The target is the transglycosylase SLT domain-containing protein from Lysobacter capsici.

Target sequence: MKAPDQAIVAQCFKESAFDECAGKGKHSAKGLMQVQPNAIKQVYAVRLKAKLGKTPSDIQKAAAFKEAKAAYDNDELYKGATNIQIGTEYLQYWLDKSNGDIAKAYAGYRGPEEPTYYNKIKITADKMDADPNSIKPLLEMKDLK

Starting minibinder sequence: MSKEEVKFLIRVLRTVADLLSLGVVSTAKSLFEALRKEFPEYVKDSELAKSLEKIIESFEKRR

In silico complex, binder last:
Amino acid sequence: MKAPDQAIVAQCFKESAFDECAGKGKHSAKGLMQVQPNAIKQVYAVRLKAKLGKTPSDIQKAAAFKEAKAAYDNDELYKGATNIQIGTEYLQYWLDKSNGDIAKAYAGYRGPEEPTYYNKIKITADKMDADPNSIKPLLEMKDLK
Amino acid sequence: MSKEEVKFLIRVLRTVADLLSLGVVSTAKSLFEALRKEFPEYVKDSELAKSLEKIIESFEKRR
Repeated sequence: MKAPDQAIVAQCFKESAFDECAGKGKHSAKGLMQVQPNAIKQVYAVRLKAKLGKTPSDIQKAAAFKEAKAAYDNDELYKGATNIQIGTEYLQYWLDKSNGDIAKAYAGYRGPEEPTYYNKIKITADKMDADPNSIKPLLEMKDLK
Repeated sequence: MSKEEVKFLIRVLRTVADLLSLGVVSTAKSLFEALRKEFPEYVKDSELAKSLEKIIESFEKRR
């Protein structure tokens, strides 16, 4: 994972309050990192491209999307480790697409509807880095503007 | 401790376990120690916390 480790923790707290079952029965975003269907499809396509060493054909990409949808429908994203792996790979996809611009990557991950998303994660992660044995920055994130 | 606080603590410990299973040991340890500092009596008595502590120590001894 190339994203800062504390940012991943802050992101999990912001998305789900560490509830691995977040979103179940309520909306399409699932689990610790609130992974949506398009996110897991993109991750499976990226994994396929890496495995092949080249751009997949349309038929190969469609098969990867079908496999991702099956994992999504089978609730694999409510398994905490699976969710973190997929979510961090999706963030990495955005980091690569954004040429390493972390702010743009988080904007891609969350979308335009939450413009403070990256700022809240960054402030929280910076506080956790400054005091690595404190949970207080996570608990205080709700008070950020 | 309130019912909501216990639920939160269990969720954090599960997330520590998930991070360890992914090999993200320094982050898992940081989160575990943050939890221990804030809720020491719960972490002391939790069988899950005891198990995770041993796993973290195991990774650190191999380094």

All structures and binding effects described here are computational predictions, with no experimental measurement behind them.

## Round 1: F8R

The starting design serves as the reference, against which a variant is compared. The mutation F8R replaces Phe8 in the binder's first helix, whose ring rests against the target's Phe13, Phe18, Ile135 and Leu139.

The variant ranks lower and is set aside. Arg8 reaches only Leu139, and the binder's Ser30 and Glu38 also lose contacts, although Val24 and Thr27 gain some. A flexible, charged side chain is probably a poor substitute for a flat ring in such a nonpolar patch.

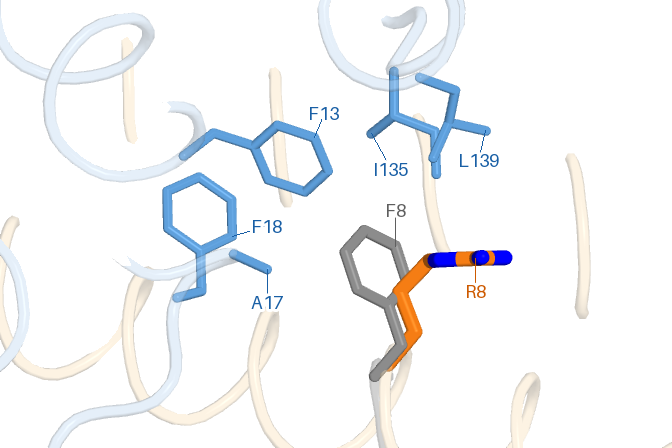
F8R, with the old side chain in gray, the new one in orange and the target's Phe13, Phe18, Ile135 and Leu139 in blue. In every panel, a dashed line is a polar contact in that particular model; the text goes by what most predictions agree on, which may be fewer bonds.

## Round 2: L19N

Leu19, also in the first helix, only grazes the target's Val9 and Ile84. Here it becomes asparagine.

This design ranks far lower, and the prediction cannot place it reliably on the target. Leucine may help support the binder's own fold or keep water from the interface, and a polar amide would do either job badly. Light contact with the target does not make a residue dispensable.

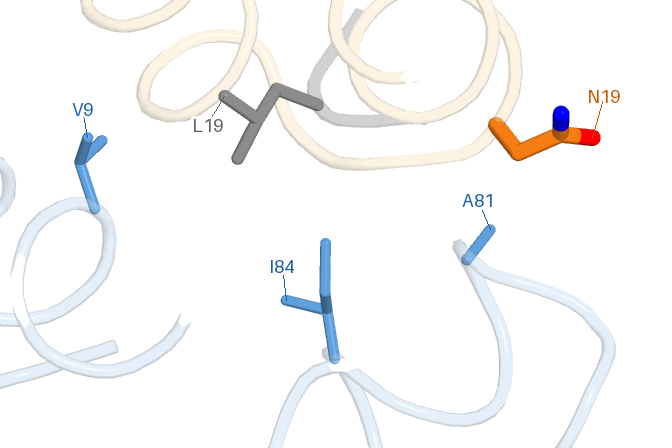
L19N laid onto the earlier design's pose, near the target's Val9, Ala81 and Ile84.

## Round 3: F8Y

F8Y adds a hydroxyl to the binder ring that lies among the target's Phe13, Phe18, Ile135 and Leu139.

The result is a much lower rank, with no dependable binding mode. The patch may lack room or a hydrogen-bond partner for the hydroxyl. Taken with arginine, tyrosine suggests that this site prefers a wholly nonpolar side chain.

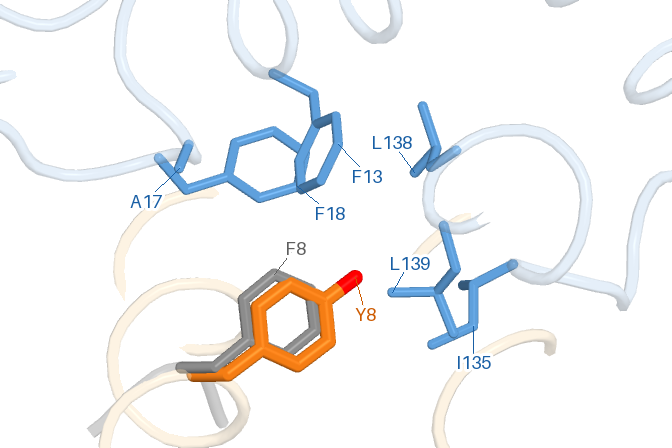
F8Y beside the target's Phe13, Phe18, Ile135 and Leu139.

## Round 4: D18E

Asp18, in the binder's first helix, sits against the target's Gly80 and Ala81 and hydrogen-bonds to the Ala81 backbone. It also lies near the target's Glu20, another negative charge. D18E lengthens it by one methylene group.

The mutant ranks far below the reference. Glu18 makes the same contacts, so these do not explain the drop. Possibly the longer acid fits less comfortably while still facing repulsion from Glu20.

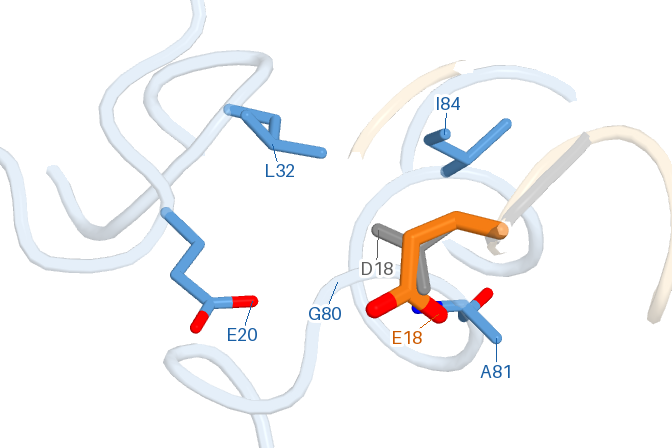
D18E near the target's Glu20, Gly80 and Ala81.

## Round 5: R11S and A34Y

Two binder residues change together. Arg11, in the first helix, lies against the target's Phe18 and forms a salt bridge with Asp19. Ala34, in the second helix, nestles against the target's Asn133, Ser134 and Ile135.

The pair ranks far lower, and its position on the target is uncertain. Serine is too short to replace the reach of arginine, while tyrosine could crowd the space that a methyl group filled. Either or both may be responsible.

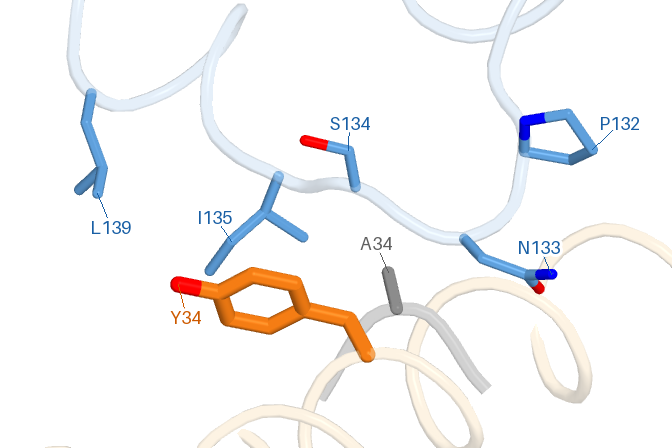
A34Y beside the target's Asn133, Ser134 and Ile135.

## Round 6: L35V

Leu35, in the second helix, brushes the target's Ile135. L35V shortens the side chain and keeps it hydrophobic.

The variant ranks higher and becomes the reference. Val35 meets Ile135 just as lightly, and the binder's Asp18 loses its hydrogen bond to the target's Ala81, so the contacts offer no clear reason. A smaller residue may let the helix settle more favorably.

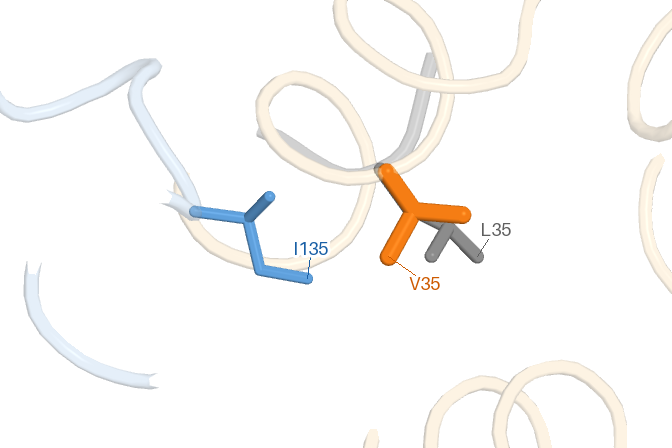
L35V next to the target's Ile135.

## Round 7: L22E and A34L

The binder's Leu22, in the first helix, covers the target's Ala81 and Ile84, and Ala34 fits against Asn133, Ser134 and Ile135. They become glutamate and leucine, respectively.

With both mutations the design ranks much lower and has no trustworthy placement. Burying a carboxylate against nonpolar residues is usually costly, and leucine may be too bulky at position 34. The round cannot separate these effects.

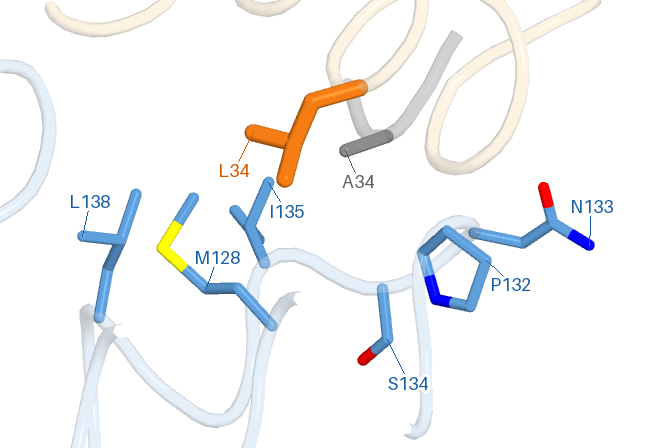
A34L among the target's Pro132, Asn133, Ser134 and Ile135.

## Round 8: S30D

In the reference, Ser30 of the second helix hydrogen-bonds to the backbone of the target's Pro132. S30D puts a short acid in its place.

This mutant ranks far higher, and Asp30 joins Val35 in the new reference. Asp30 rests against Pro132 without the hydrogen bond. The binder's Asp18 regains its bond to the target's Ala81 and Val24 meets the target's Asp5, while Leu31 leaves the target's Val9. These scattered changes suggest a better seating of the whole binder, though no single contact accounts for so large a gain.

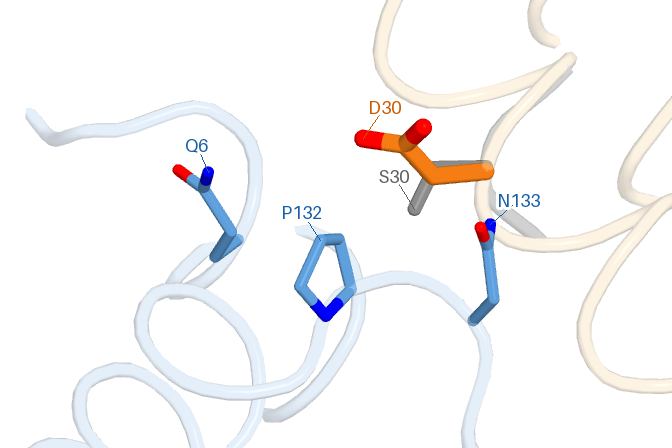
S30D near the target's Gln6, Pro132 and Asn133.

## Round 9: R11Y and D30S

R11Y replaces the binder arginine that contacts the target's Phe18 and pairs with Asp19. D30S returns the aspartate beside the target's Pro132 to serine.

The combination ranks lower, so neither mutation is kept. Tyr11 still meets Phe18 and Asp19 but cannot form a salt bridge, and Ser30 only skims Gln6 and Pro132. The contacts that the binder's Asp18 and Val24 gained in round 8 disappear. Reversing S30D is a likely cause, although this pair alone cannot show it.

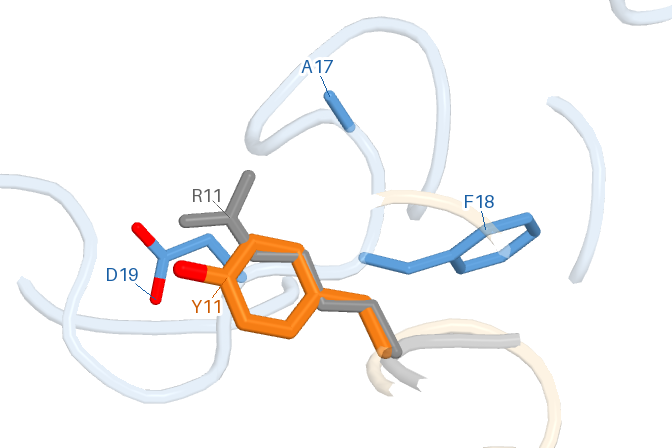
R11Y beside the target's Ala17, Phe18 and Asp19.

## Round 10: V35Y

The binder's Val35, in light contact with the target's Ile135, is exchanged for tyrosine.

The design falls to a far lower rank. Despite its size, Tyr35 makes no consistent contact with the target. The order of valine, then leucine, then tyrosine suggests limited space, perhaps within the binder itself.

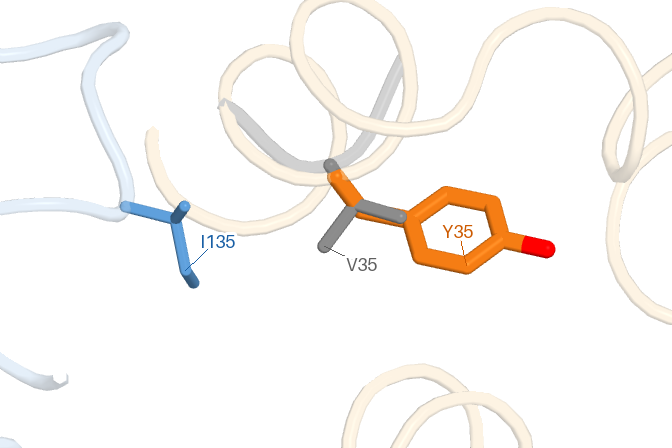
V35Y with the target's Ile135.

## Round 11: F39L

Phe39 lies in a loop after the second helix and makes marginal contact with the target's Ile135. F39L trades its ring for an aliphatic side chain.

The ranking is essentially unchanged, and Phe39 stays. Leu39 loses touch with the target. The binder's Arg11 gives up its salt bridge but bonds to the backbone of the target's Ala17, Lys37 bonds to the backbone of Asn133, and Phe8 and Ala34 move off Ile135. The gains and losses appear to offset one another.

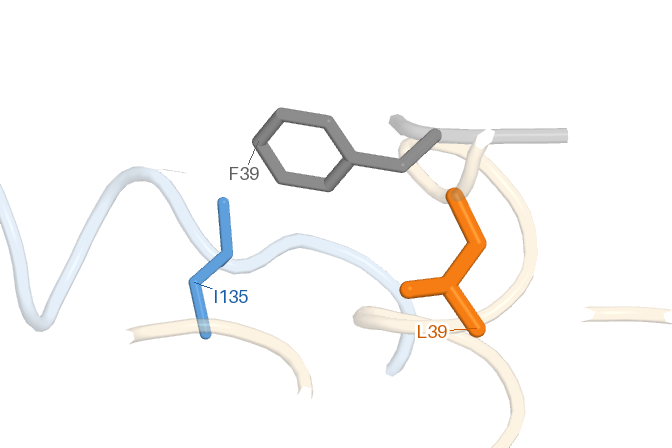
F39L near the target's Ile135.

## Round 12: A34H

A34H alone replaces the binder's methyl group against the target's Asn133, Ser134 and Ile135 with an imidazole ring.

The variant ranks far lower. His34 instead contacts the target's Met128 and Pro132 and hydrogen-bonds to the Met128 backbone. The binder's Asp18, Val24 and Asp30 each lose an interaction, while Val12, Leu19 and Thr27 gain one. The ring probably cannot fit where alanine does and shifts the binder, a cost that the new bonds do not repay.

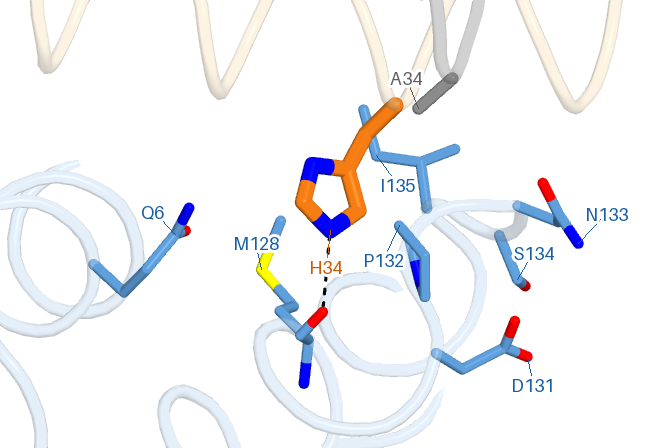
A34H among the target's Met128, Pro132, Asn133, Ser134 and Ile135.

## Round 13: D30V

Asp30, the binder residue lying against the target's Pro132, becomes valine.

A far lower rank follows. Val30 makes only glancing contact with the target's Gln6 and Asn133, and the binder's Asp18 and Val24 again lose the contacts gained in round 8. This polar neighborhood seems ill suited to a branched hydrophobic residue, and it favors aspartate over serine as well.

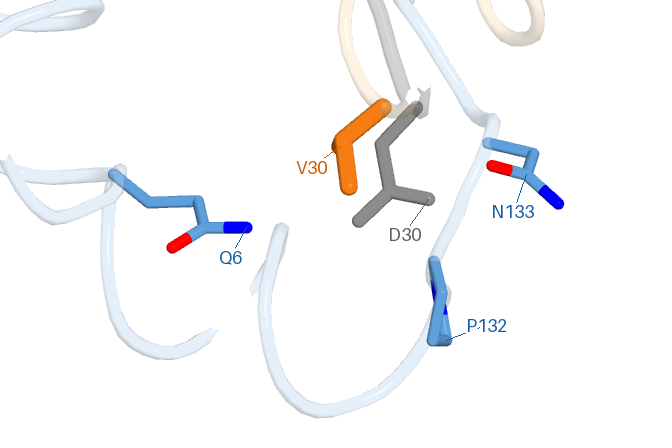
D30V near the target's Gln6, Pro132 and Asn133.

## Round 14: L19V and A34M

L19V shortens the binder leucine that grazes the target's Val9 and Ile84. A34M lengthens the residue facing Asn133, Ser134 and Ile135.

Together they rank much lower than the reference. Val19 retains only a faint contact with Ile84. Met34 keeps alanine's partners and adds Leu138, but the binder's Phe8 loses the target's Leu139. The cause cannot be assigned to one mutation, yet every design with a larger residue at position 34 has fared far worse, which is consistent with a tight site.

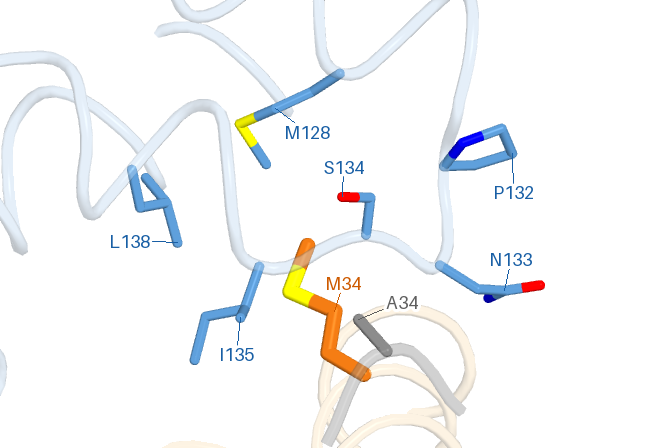
A34M beside the target's Asn133, Ser134, Ile135 and Leu138.

## Round 15: D18A and E38A

Two binder acids become alanine. Asp18 contacts the target's Gly80 and Ala81, bonds to the Ala81 backbone and lies near Glu20. Glu38, in the second helix, leans on the target's Ile135.

The double mutant ranks higher and takes over as the reference. Ala18 still meets Gly80 and Ala81, losing both the hydrogen bond and the charge repulsion, and Ala38 still meets Ile135. Relieving that repulsion and removing a charge beside a hydrophobic residue are both plausible benefits, but neither is tested alone.

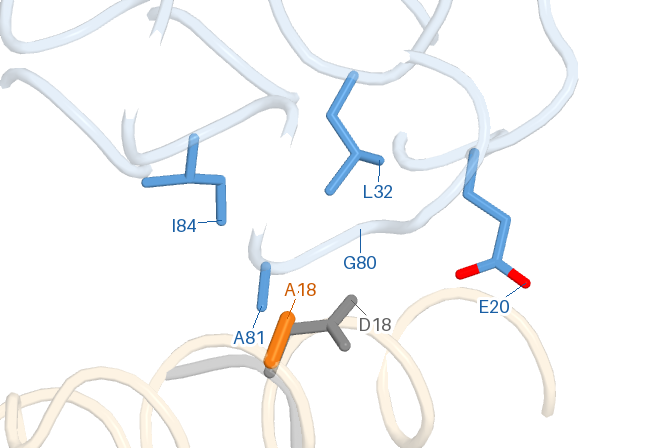
D18A near the target's Glu20, Gly80 and Ala81.

## Round 16: R11Y

R11Y is now made by itself, replacing the binder arginine that contacts the target's Phe18 and forms the salt bridge with Asp19.

It ranks about level with the reference, which keeps Arg11. Tyr11 touches both target residues, while the binder's Phe8 gains contact with Phe18 and Thr27 hydrogen-bonds to the target's Asp5. These interactions may compensate for the salt bridge. The result also points to D30S as the cause of the decline in round 9, although the background has since changed.

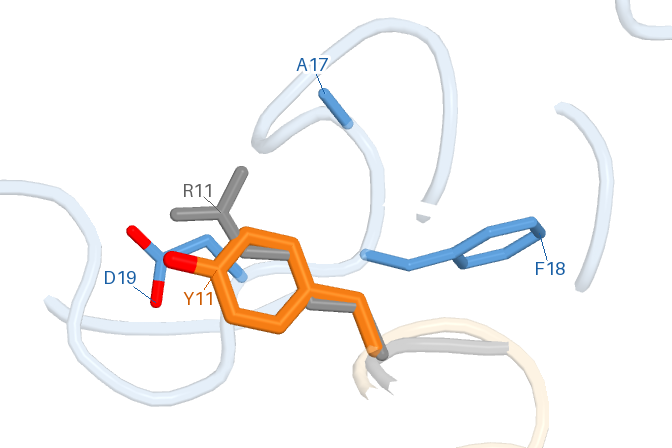
R11Y with the target's Ala17, Phe18 and Asp19.

## Round 17: I10K

Ile10, in the binder's first helix, has no persistent contact with the target. I10K gives this position a positive charge.

The design ranks neither higher nor lower to any real degree, and Ile10 is retained. Lys10 likewise stays clear of the target, which probably explains the tolerance.

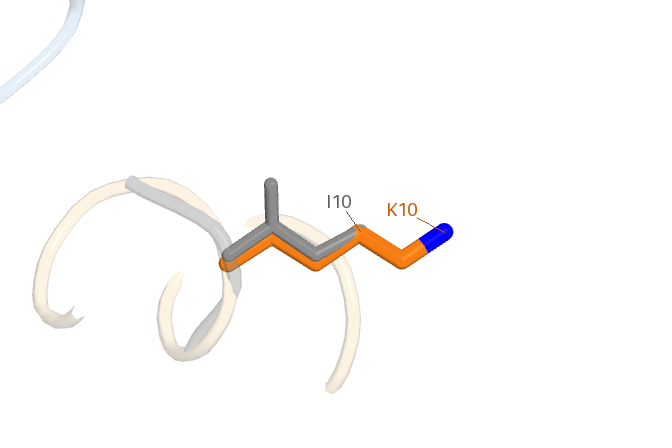
I10K, with no target residue close enough to be drawn.

## Round 18: K7R and R11Y

K7R changes a lysine in the first helix that makes no regular contact with the target. R11Y again replaces the binder's partner for the target's Phe18 and Asp19.

The pair ranks about the same as the reference and is not adopted. Arg7 does not engage the target, and the other contacts repeat those of round 16. Swapping one positive residue for another outside the interface appears to add nothing.

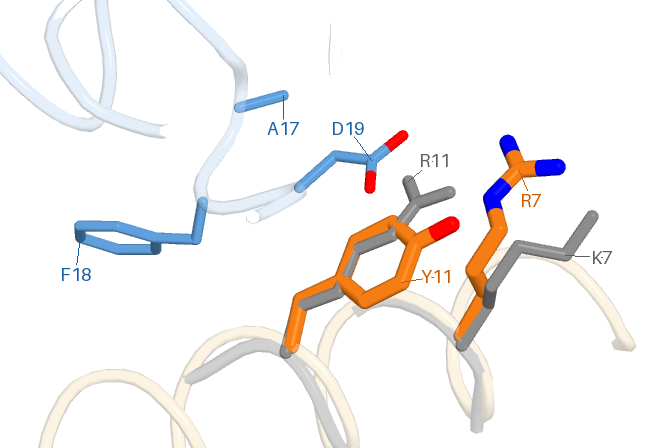
R11Y and K7R, with the target's Ala17, Phe18 and Asp19.

## The final design

The best design is the reference from round 15, carrying D18A, S30D, L35V and E38A. It ranks far higher than the starting design, and its interface is predicted with confidence.

Final sequence: MSKEEVKFLIRVLRTVAALLSLGVVSTAKDLFEAVRKAFPEYVKDSELAKSLEKIIESFEKRR

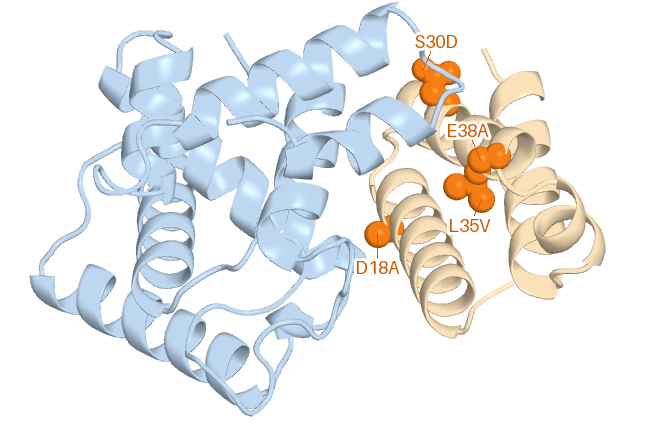
The final complex, with the target in pale blue, the binder in pale orange and the side chains that differ from the start as orange spheres.

## What the target wants from a binder

On the binder's first helix, the predictions favor phenylalanine at position 8 against the target's Phe13, Ile135 and Leu139, rather than arginine or tyrosine. They favor keeping Leu19 and, on weaker evidence, Leu22 near the target's Ile84. Position 11 accepts arginine or tyrosine against the target's Phe18 and Asp19, so its salt bridge seems optional. The binder's Val12 and Thr15 also cover Phe18, and Arg14 pairs with the target's Glu20, but these positions were not varied.

On the second helix, the predictions favor aspartate at position 30 beside the target's Pro132, alanine at 34 against Asn133, Ser134 and Ile135, and a compact valine at 35. Alanines at binder positions 18 and 38 are favored as a pair, while positions 7, 10 and 39 tolerate the mutations tried.

The changes predicted to weaken binding most are added bulk at binder positions 34 and 35, polar groups at 8 and 19, valine at 30, and a longer acid at 18 near the target's Glu20.